# Reshaping a nanobody's interface with a JAB domain-containing protein

The surface covered by this nanobody spanned two helical stretches of a JAB domain-containing protein, along with neighboring loops and strands. One helix offered tryptophans among charged side chains, while the other presented small alanines and threonines.

Target sequence: MIEAGVVIDTDGKPIHWHLPPGRSGGSLPDSRELWTIIWENRDRISGFAHTHPWNGDAWPSGTDITTFEAIEAALGRELSWWVVTLDQVALIRRDHDTHGPPYQWGVHKLRANEPEPAWVDRLRELSRGSTP

Starting nanobody: QVQLQESGGGLVQPGGSLRLSCAASGSLDNIFAMGWYRQDPGKGRELVALIFYRGRTYYAGSVKGRFTISRDNAKNTVYLEMSSLKPEDTAVYYCNAFKAGPGFHLAAFWGQGTQVTVSS

Predicted structure:
Amino acid sequence: MIEAGVVIDTDGKPIHWHLPPGRSGGSLPDSRELWTIIWENRDRISGFAHTHPWNGDAWPSGTDITTFEAIEAALGRELSWWVVTLDQVALIRRDHDTHGPPYQWGVHKLRANEPEPAWVDRLRELSRGSTP
Amino acid sequence: QVQLQESGGGLVQPGGSLRLSCAASGSLDNIFAMGWYRQDPGKGRELVALIFYRGRTYYAGSVKGRFTISRDNAKNTVYLEMSSLKPEDTAVYYCNAFKAGPGFHLAAFWGQGTQVTVSS
């Protein structure tokens, strides 16, 4: 199981699928090319999704939060962030209706009666399998 | 793990010039981009200019043609040459670096800021 990601446009459509190379788990995934693609498409992006390759809680890690903050600072705007586990989907956004700092993060796990975004199944498949 | 130190800010008359410097130290592998943001009190930080690890540059529309970003790799230092300065350029200028991490992680590092005031 490997982390996989997808960049999502303002219409909710995948722009770019990112998967580290090889099943051997190469030691050199250079994410600077991913961030270059994100920067080049910055006007079309609504959000990003990535997998945590395990069952259970789709909660963002501390490192995820640091990444969300860095990208929003770079782009100058707020995005929708998605964390996908094998059995859960969560949407993470800045929470503007808070009693704390204005950049607190809200986590919204999808309920059973909420449809999953159309890209979720493909993202899980990429995270389970090898790249072409 | 990246430390950034700005210098070169100050008070300048309209039409004047300043050069900001940002010295980087620490763990500098996998830097995706370095650059400058600026901030008025009570507002968010506004992108001014970026220089990417492959050398491409980006400028906000309000500064294009007046500001130049450059990098000295031997000194791990990024510069912002500001010319034809306007009162609207008055702000705290922050150096920043974006460092790529494993997987889908990116970290931003910020300097302490240097004040630029354009006033007669």

All structures and effects on binding described here came from computational prediction, not laboratory measurement. Residues are numbered sequentially along each chain, without an antibody numbering scheme.

Initially, the binder's CDR1 and CDR2 loops lay along the target's Arg32–Glu40 helix. CDR3 reached the Thr63–Ala74 helix and the strands, and the framework touched both helices. Each variant was built from, and compared with, the best design so far.

## 1. N30D and R56L

The binder's Asn30, in CDR1, only grazed target Arg32, while Arg56, in CDR2, formed a salt bridge with target Glu40. Carrying N30D and R56L, the binder was predicted to attach less firmly.

The new aspartate gained no real contact, leucine could not keep the salt bridge, and binder Phe104 lost some strand contacts. Removing positive charge near Glu40 may have hurt, though neither substitution was tested alone.

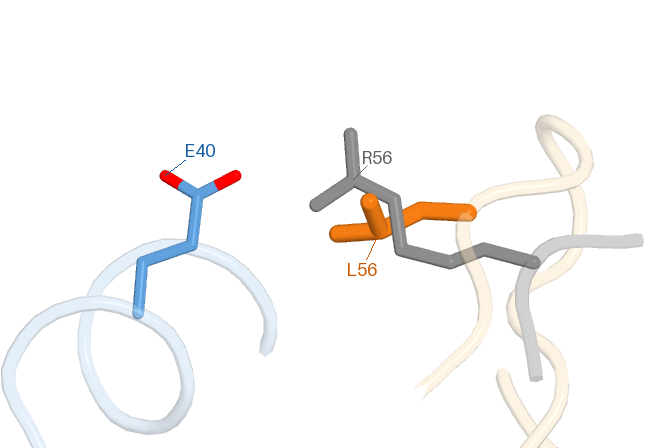
R56L near target Glu40, with the old side chain in gray, the new one in orange and target residues in blue. Dashes in these pictures mark polar contacts in a single prediction; the text follows the consensus of the predictions, so the two can differ.

## 2. H105W and A107L

In CDR3, His105 rested against target Thr63 and hydrogen-bonded to Asp64, while Ala107 skimmed Thr66 and Ala70. With H105W and A107L swapped in, the nanobody ended up a much weaker binder in the prediction.

Tryptophan kept the Thr63 contact without the hydrogen bond, leucine added no packing, and binder Ala108 lost target Ala70. The extra bulk may have fitted poorly against this helix.

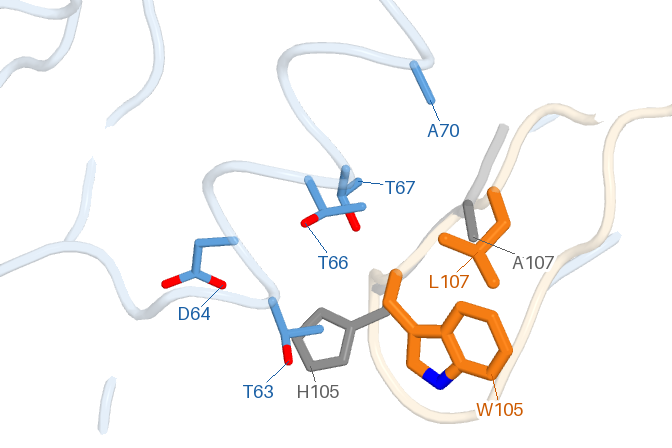
H105W and A107L beside target Thr63, Asp64, Thr66, Thr67 and Ala70.

## 3. A100N

The binder's Ala100, in CDR3, lay against target Ser31 and Arg32. A100N was evaluated for its effect on binding, and the computed call was unfavorable.

Asparagine kept both contacts and added a hydrogen bond to target Trp35, so the contacts did not explain the decline. In general, a new hydrogen bond must repay the cost of stripping water from its partners.

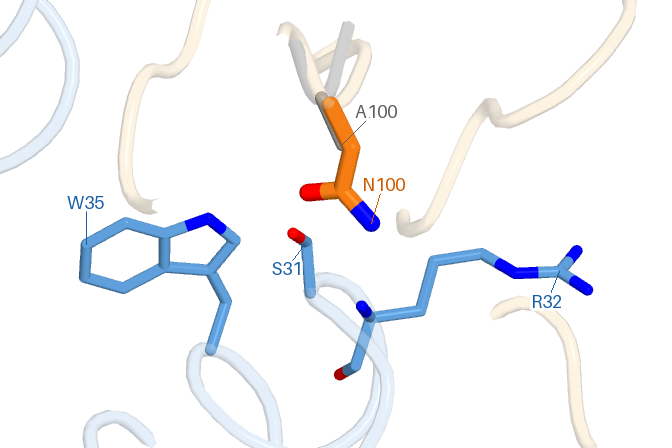
A100N beside target Ser31, Arg32 and Trp35.

## 4. F98M and G103N

Within CDR3, Phe98 covered target Ala70 and Ala74, and Gly103 brushed Glu3 and Ser31. With F98M and G103N, the binder was expected to hold less firmly.

Asn103 met target Glu3, but Met98 scarcely reached the alanines. A flexible chain probably covered them less well than a flat ring, although G103N may have contributed.

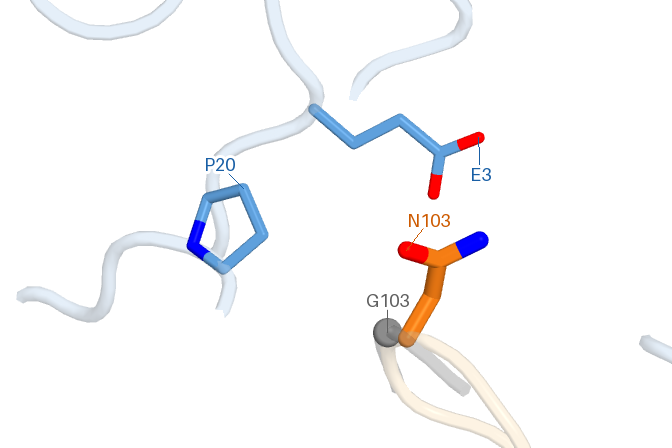
G103N near target Glu3 and Pro20.

## 5. N30Y

The binder's Asn30 still made only glancing contact with target Arg32. Swapping in N30Y produced a stronger predicted binder, which became the best design so far.

Tyrosine settled against target Asp30 and Arg32, its ring plausibly filling space that asparagine left open. Binder His105 lost its hydrogen bond to Asp64, suggesting that this bond was dispensable.

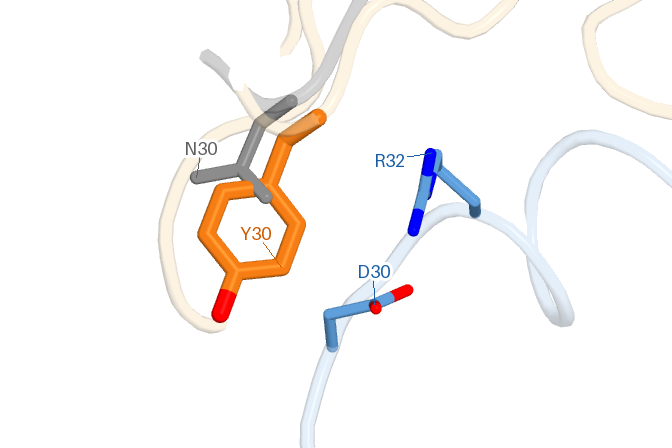
N30Y beside target Asp30 and Arg32.

## 6. L28T and A100N

The binder's Leu28, in CDR1, had no lasting target contact, and Ala100 touched target Arg32. The predicted effect of L28T with A100N was strongly unfavorable.

Thr28 stayed off the target, while Asn100 touched Ser31 and Arg32 and hydrogen-bonded to Trp35. These contacts offered no explanation; Leu28 might have helped shape CDR1.

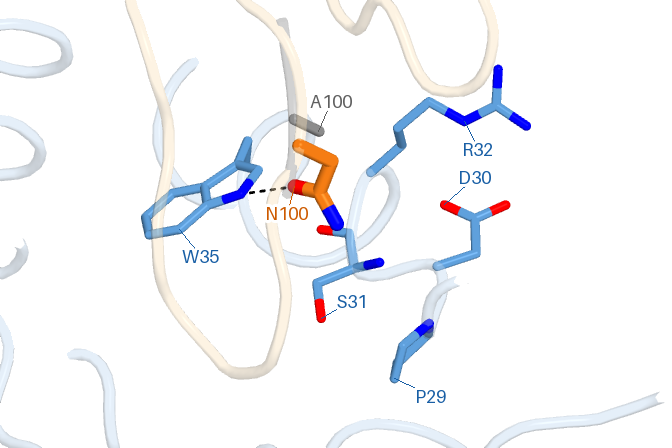
A100N near target Pro29, Asp30, Ser31, Arg32 and Trp35.

## 7. F98E

The ring of binder Phe98 sat over target Ala70 and Ala74. Carrying F98E, the binder was predicted to attach far less firmly.

No reliable bound arrangement emerged. Alanines offer a carboxylate no partner, so burying one there was probably costly.

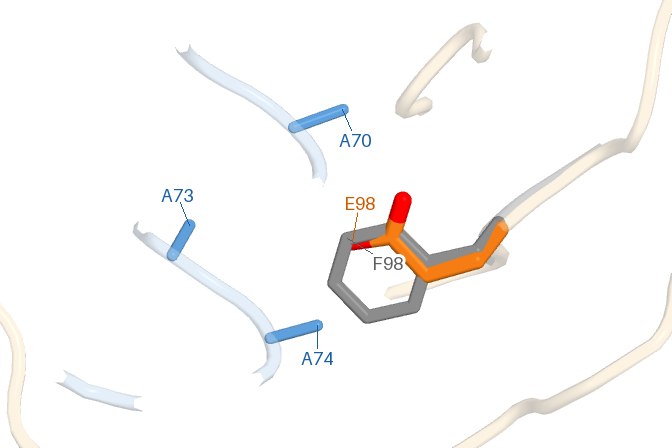
F98E laid onto the earlier design's pose, near target Ala70, Ala73 and Ala74.

## 8. Y58F, F98W and L106E

Binder Tyr58, in CDR2, leaned on target Trp39, and Phe98 covered Ala70 and Ala74. Leu106, in CDR3, nestled among target Trp35, Ala70 and Ile71, with a backbone hydrogen bond to Thr67. With Y58F, F98W and L106E, the nanobody came out a far weaker binder in the model.

Its placement was too uncertain to assign contacts. Putting a charge into Leu106's hydrophobic site was a likely problem, but the three effects could not be separated.

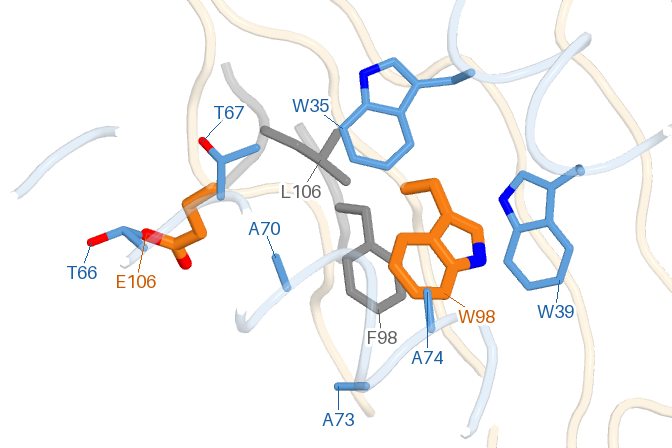
L106E and F98W near target Trp35, Trp39, Thr67, Ala70 and Ala74.

## 9. F98K

Binder Phe98, in contact with target Ala70 and Ala74, was next changed to lysine. The computed verdict on F98K was strongly unfavorable.

Again the complex could not be modelled with confidence. Since both charges fared badly, the patch seemed to need nonpolar cover.

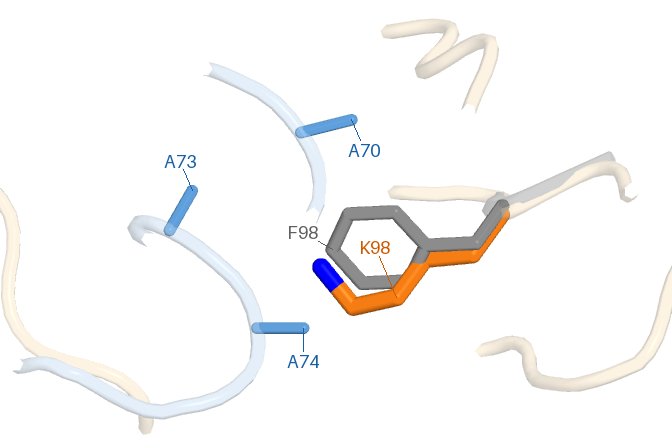
F98K laid onto the earlier design's pose, near target Ala70, Ala73 and Ala74.

## 10. Y53W and R56K

In CDR2, Tyr53 lay against target Arg32, and Arg56 paired with Glu40. Carrying Y53W and R56K, the binder was predicted to attach more firmly, and both substitutions were kept.

Trp53 spread across target Arg32 and Glu33 and hydrogen-bonded to Thr36, while Lys56 stayed positive but hardly reached Glu40. The indole's broader face and NH donor may have outweighed the lost salt bridge, though neither change was isolated.

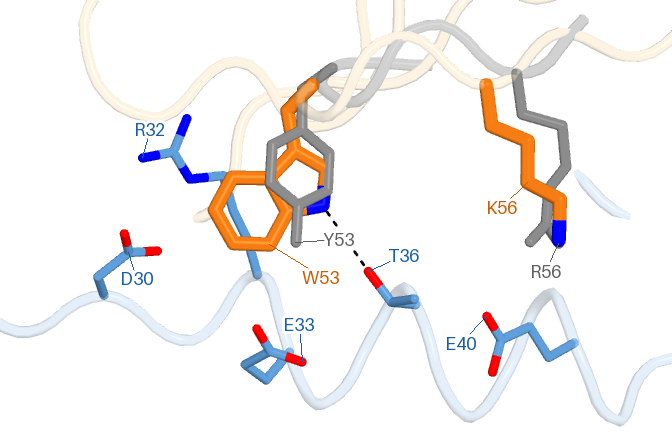
Y53W and R56K beside target Arg32, Glu33, Thr36 and Glu40.

## 11. I31W, W53Q and H105L

Binder Ile31, in CDR1, made a backbone hydrogen bond to target Arg32. Trp53 contacted target Arg32, Glu33 and Thr36, and His105 touched Thr63. Swapping in I31W, W53Q and H105L left a much weaker predicted binder.

Leu105 kept Thr63 and gained a backbone hydrogen bond to Ser31, but Trp31 and Gln53 only skimmed Arg32. Binder Phe32 lost target Arg32 and Thr36, and binder Arg54 lost its salt bridge to Glu33. Together, the changes apparently loosened the grip on this helix.

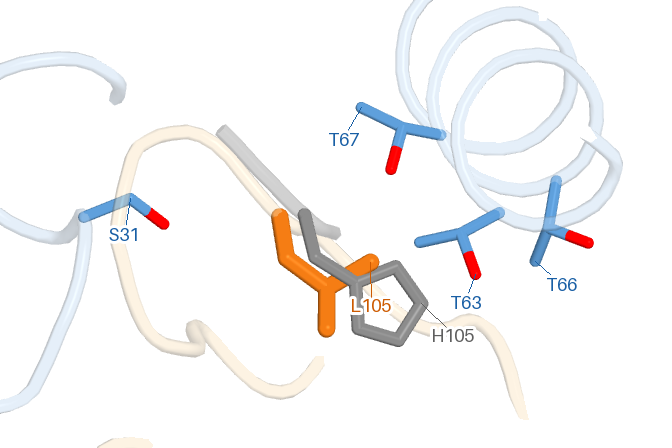
H105L near target Ser31, Thr63, Thr66 and Thr67.

## 12. Y30G

Binder Tyr30 now rested on the target's Leu28 and Asp30. Y30G was evaluated, and its predicted effect on binding was unfavorable.

Glycine left only a faint contact with target Arg32, and binder Ile31 lost its backbone hydrogen bond. A new salt bridge from Lys56 to target Glu40 did not compensate. The result supported a role for the ring in covering the target's loop.

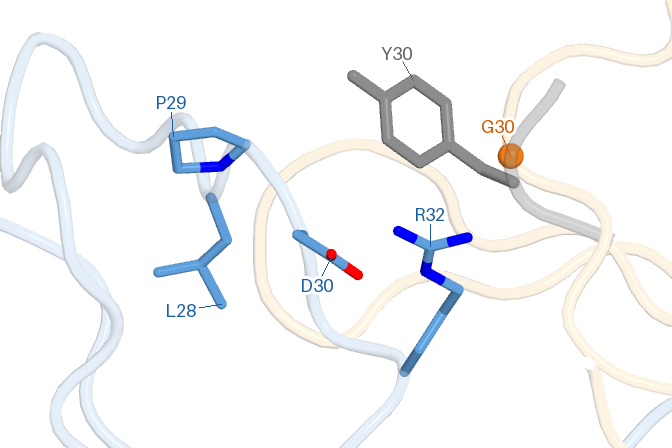
Y30G near target Leu28, Pro29, Asp30 and Arg32.

## 13. F52L, G103V and F104S

Binder Phe52, in CDR2, touched target Trp39, and Gly103 grazed Glu3, Pro20 and Ser31. Phe104 filled a pocket including target Ala4, His18, Leu34, Phe48 and His50. With F52L, G103V and F104S, the binder was expected to attach about as firmly, and the best design so far stayed unchanged.

Leu52 drew back from Trp39, and Ser104 gave up most of the pocket, keeping Phe48 and hydrogen-bonding to Glu3. Val103 met Glu3 and made a backbone hydrogen bond to His18. The new interactions may have offset the losses, or Phe104 mattered less than its contacts implied.

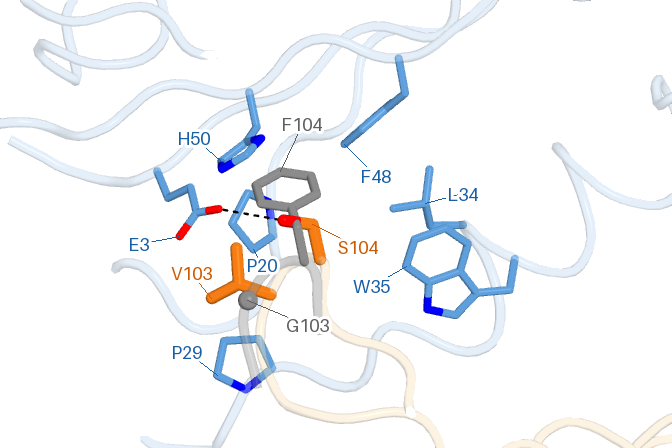
F104S and G103V near target Glu3, Pro20, Leu34, Phe48 and His50.

## 14. K56N

Binder Lys56 sat at the margin of contact with target Glu40. With K56N swapped in, the nanobody ended up a weaker predicted binder.

Asn56 met target Trp39, while binder Phe104 shifted from Glu3 and Ala4 toward Trp35, Thr67 and Phe68. As with leucine earlier, a neutral residue here accompanied a decline, suggesting that positive charge helped even without a steady salt bridge.

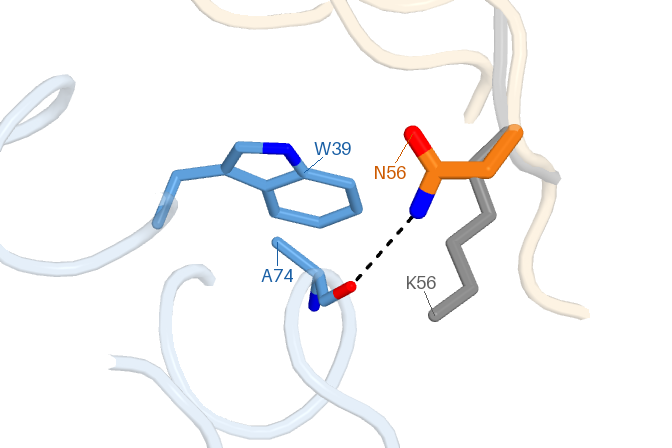
K56N near target Trp39 and Ala74, with the old binder laid onto the new pose.

## 15. L28T and A100N

This pair returned in a binder now carrying Trp53 and Lys56. Binder Leu28 still lacked a stable contact, and Ala100 touched target Arg32. The computed call on L28T with A100N was strongly unfavorable.

Thr28 remained off the target and Asn100 again hydrogen-bonded to Trp35. Binder Ile31 lost its bond to Arg32 and Phe32 lost Thr36, consistent with a disturbed CDR1, although similar losses had accompanied the milder decline with Y30G.

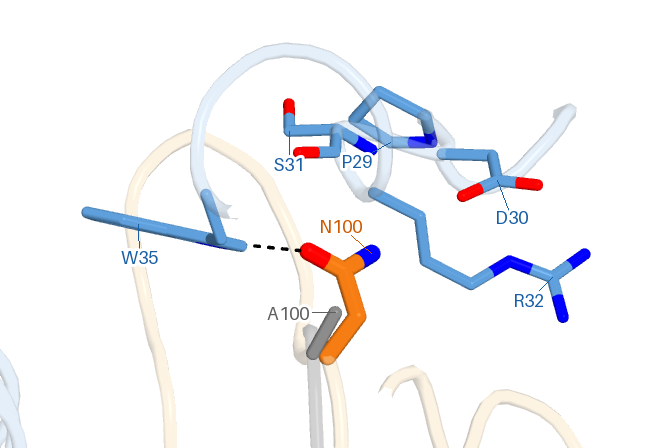
A100N beside target Pro29, Asp30, Ser31, Arg32 and Trp35.

## 16. F52L, A100N and P102S

Binder Phe52 lay against target Trp39 and Ala100 against Arg32, while Pro102, in CDR3, made no consistent contact. Carrying F52L, A100N and P102S, the binder was predicted to attach more firmly, and all three were retained.

Leu52 kept Trp39, Ser102 brushed target Leu28 and Pro29, and binder Tyr58 gained a hydrogen bond to Glu40. Asn100 pressed against Arg32 and Trp35, hydrogen-bonding to Trp35 and the Ser31 backbone. Removing proline may have let CDR3 seat the previously unhelpful asparagine better, but no single substitution could be credited.

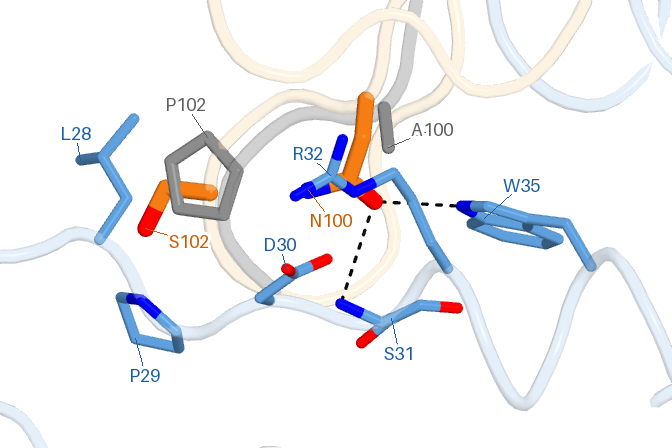
A100N and P102S near target Leu28, Pro29, Ser31, Arg32 and Trp35.

## What the predictions favor

The best design overall carried N30Y, F52L, Y53W, R56K, A100N and P102S. It had a confidently modelled interface and far stronger predicted binding than the starting nanobody.

Final nanobody: QVQLQESGGGLVQPGGSLRLSCAASGSLDYIFAMGWYRQDPGKGRELVALILWRGKTYYAGSVKGRFTISRDNAKNTVYLEMSSLKPEDTAVYYCNAFKNGSGFHLAAFWGQGTQVTVSS

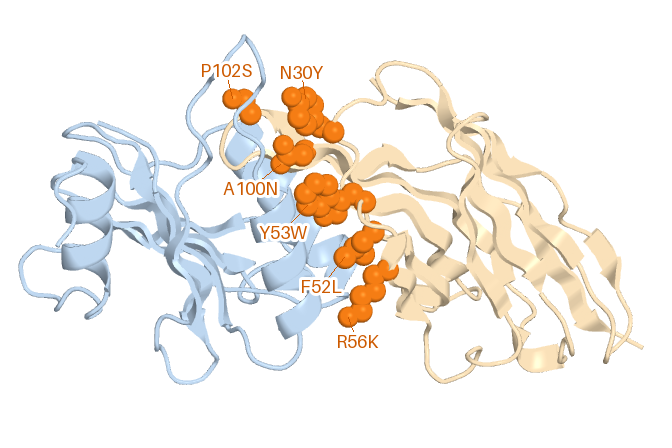
The final complex, with the target in pale blue, the binder in pale orange and side chains that differ from the start as orange spheres.

The predictions favored aromatic cover around target Arg32, supplied by binder Tyr30, Phe32 and Trp53. Target Trp39 was met by the hydrophobic side chains of binder Leu47, Leu50, Leu52 and Tyr58. Positive charge suited the acidic side of that helix, with binder Arg54 pairing with Glu33 and position 56 lying near Glu40.

On the other helix, the models favored phenylalanine at binder position 98 over target Ala70 and Ala74, and leucine at 106 between Trp35 and Ile71. Binder Phe104 filled the pocket by the strands, though it proved replaceable alongside other changes. Asn100 was favored only in the company of Leu52 and Ser102.

The clearest things to avoid were charge at binder position 98, removing the ring at 30 and neutralizing 56. On evidence from combined substitutions only, the predictions also argued against charge at 106, extra bulk at 105 and 107, and threonine at 28.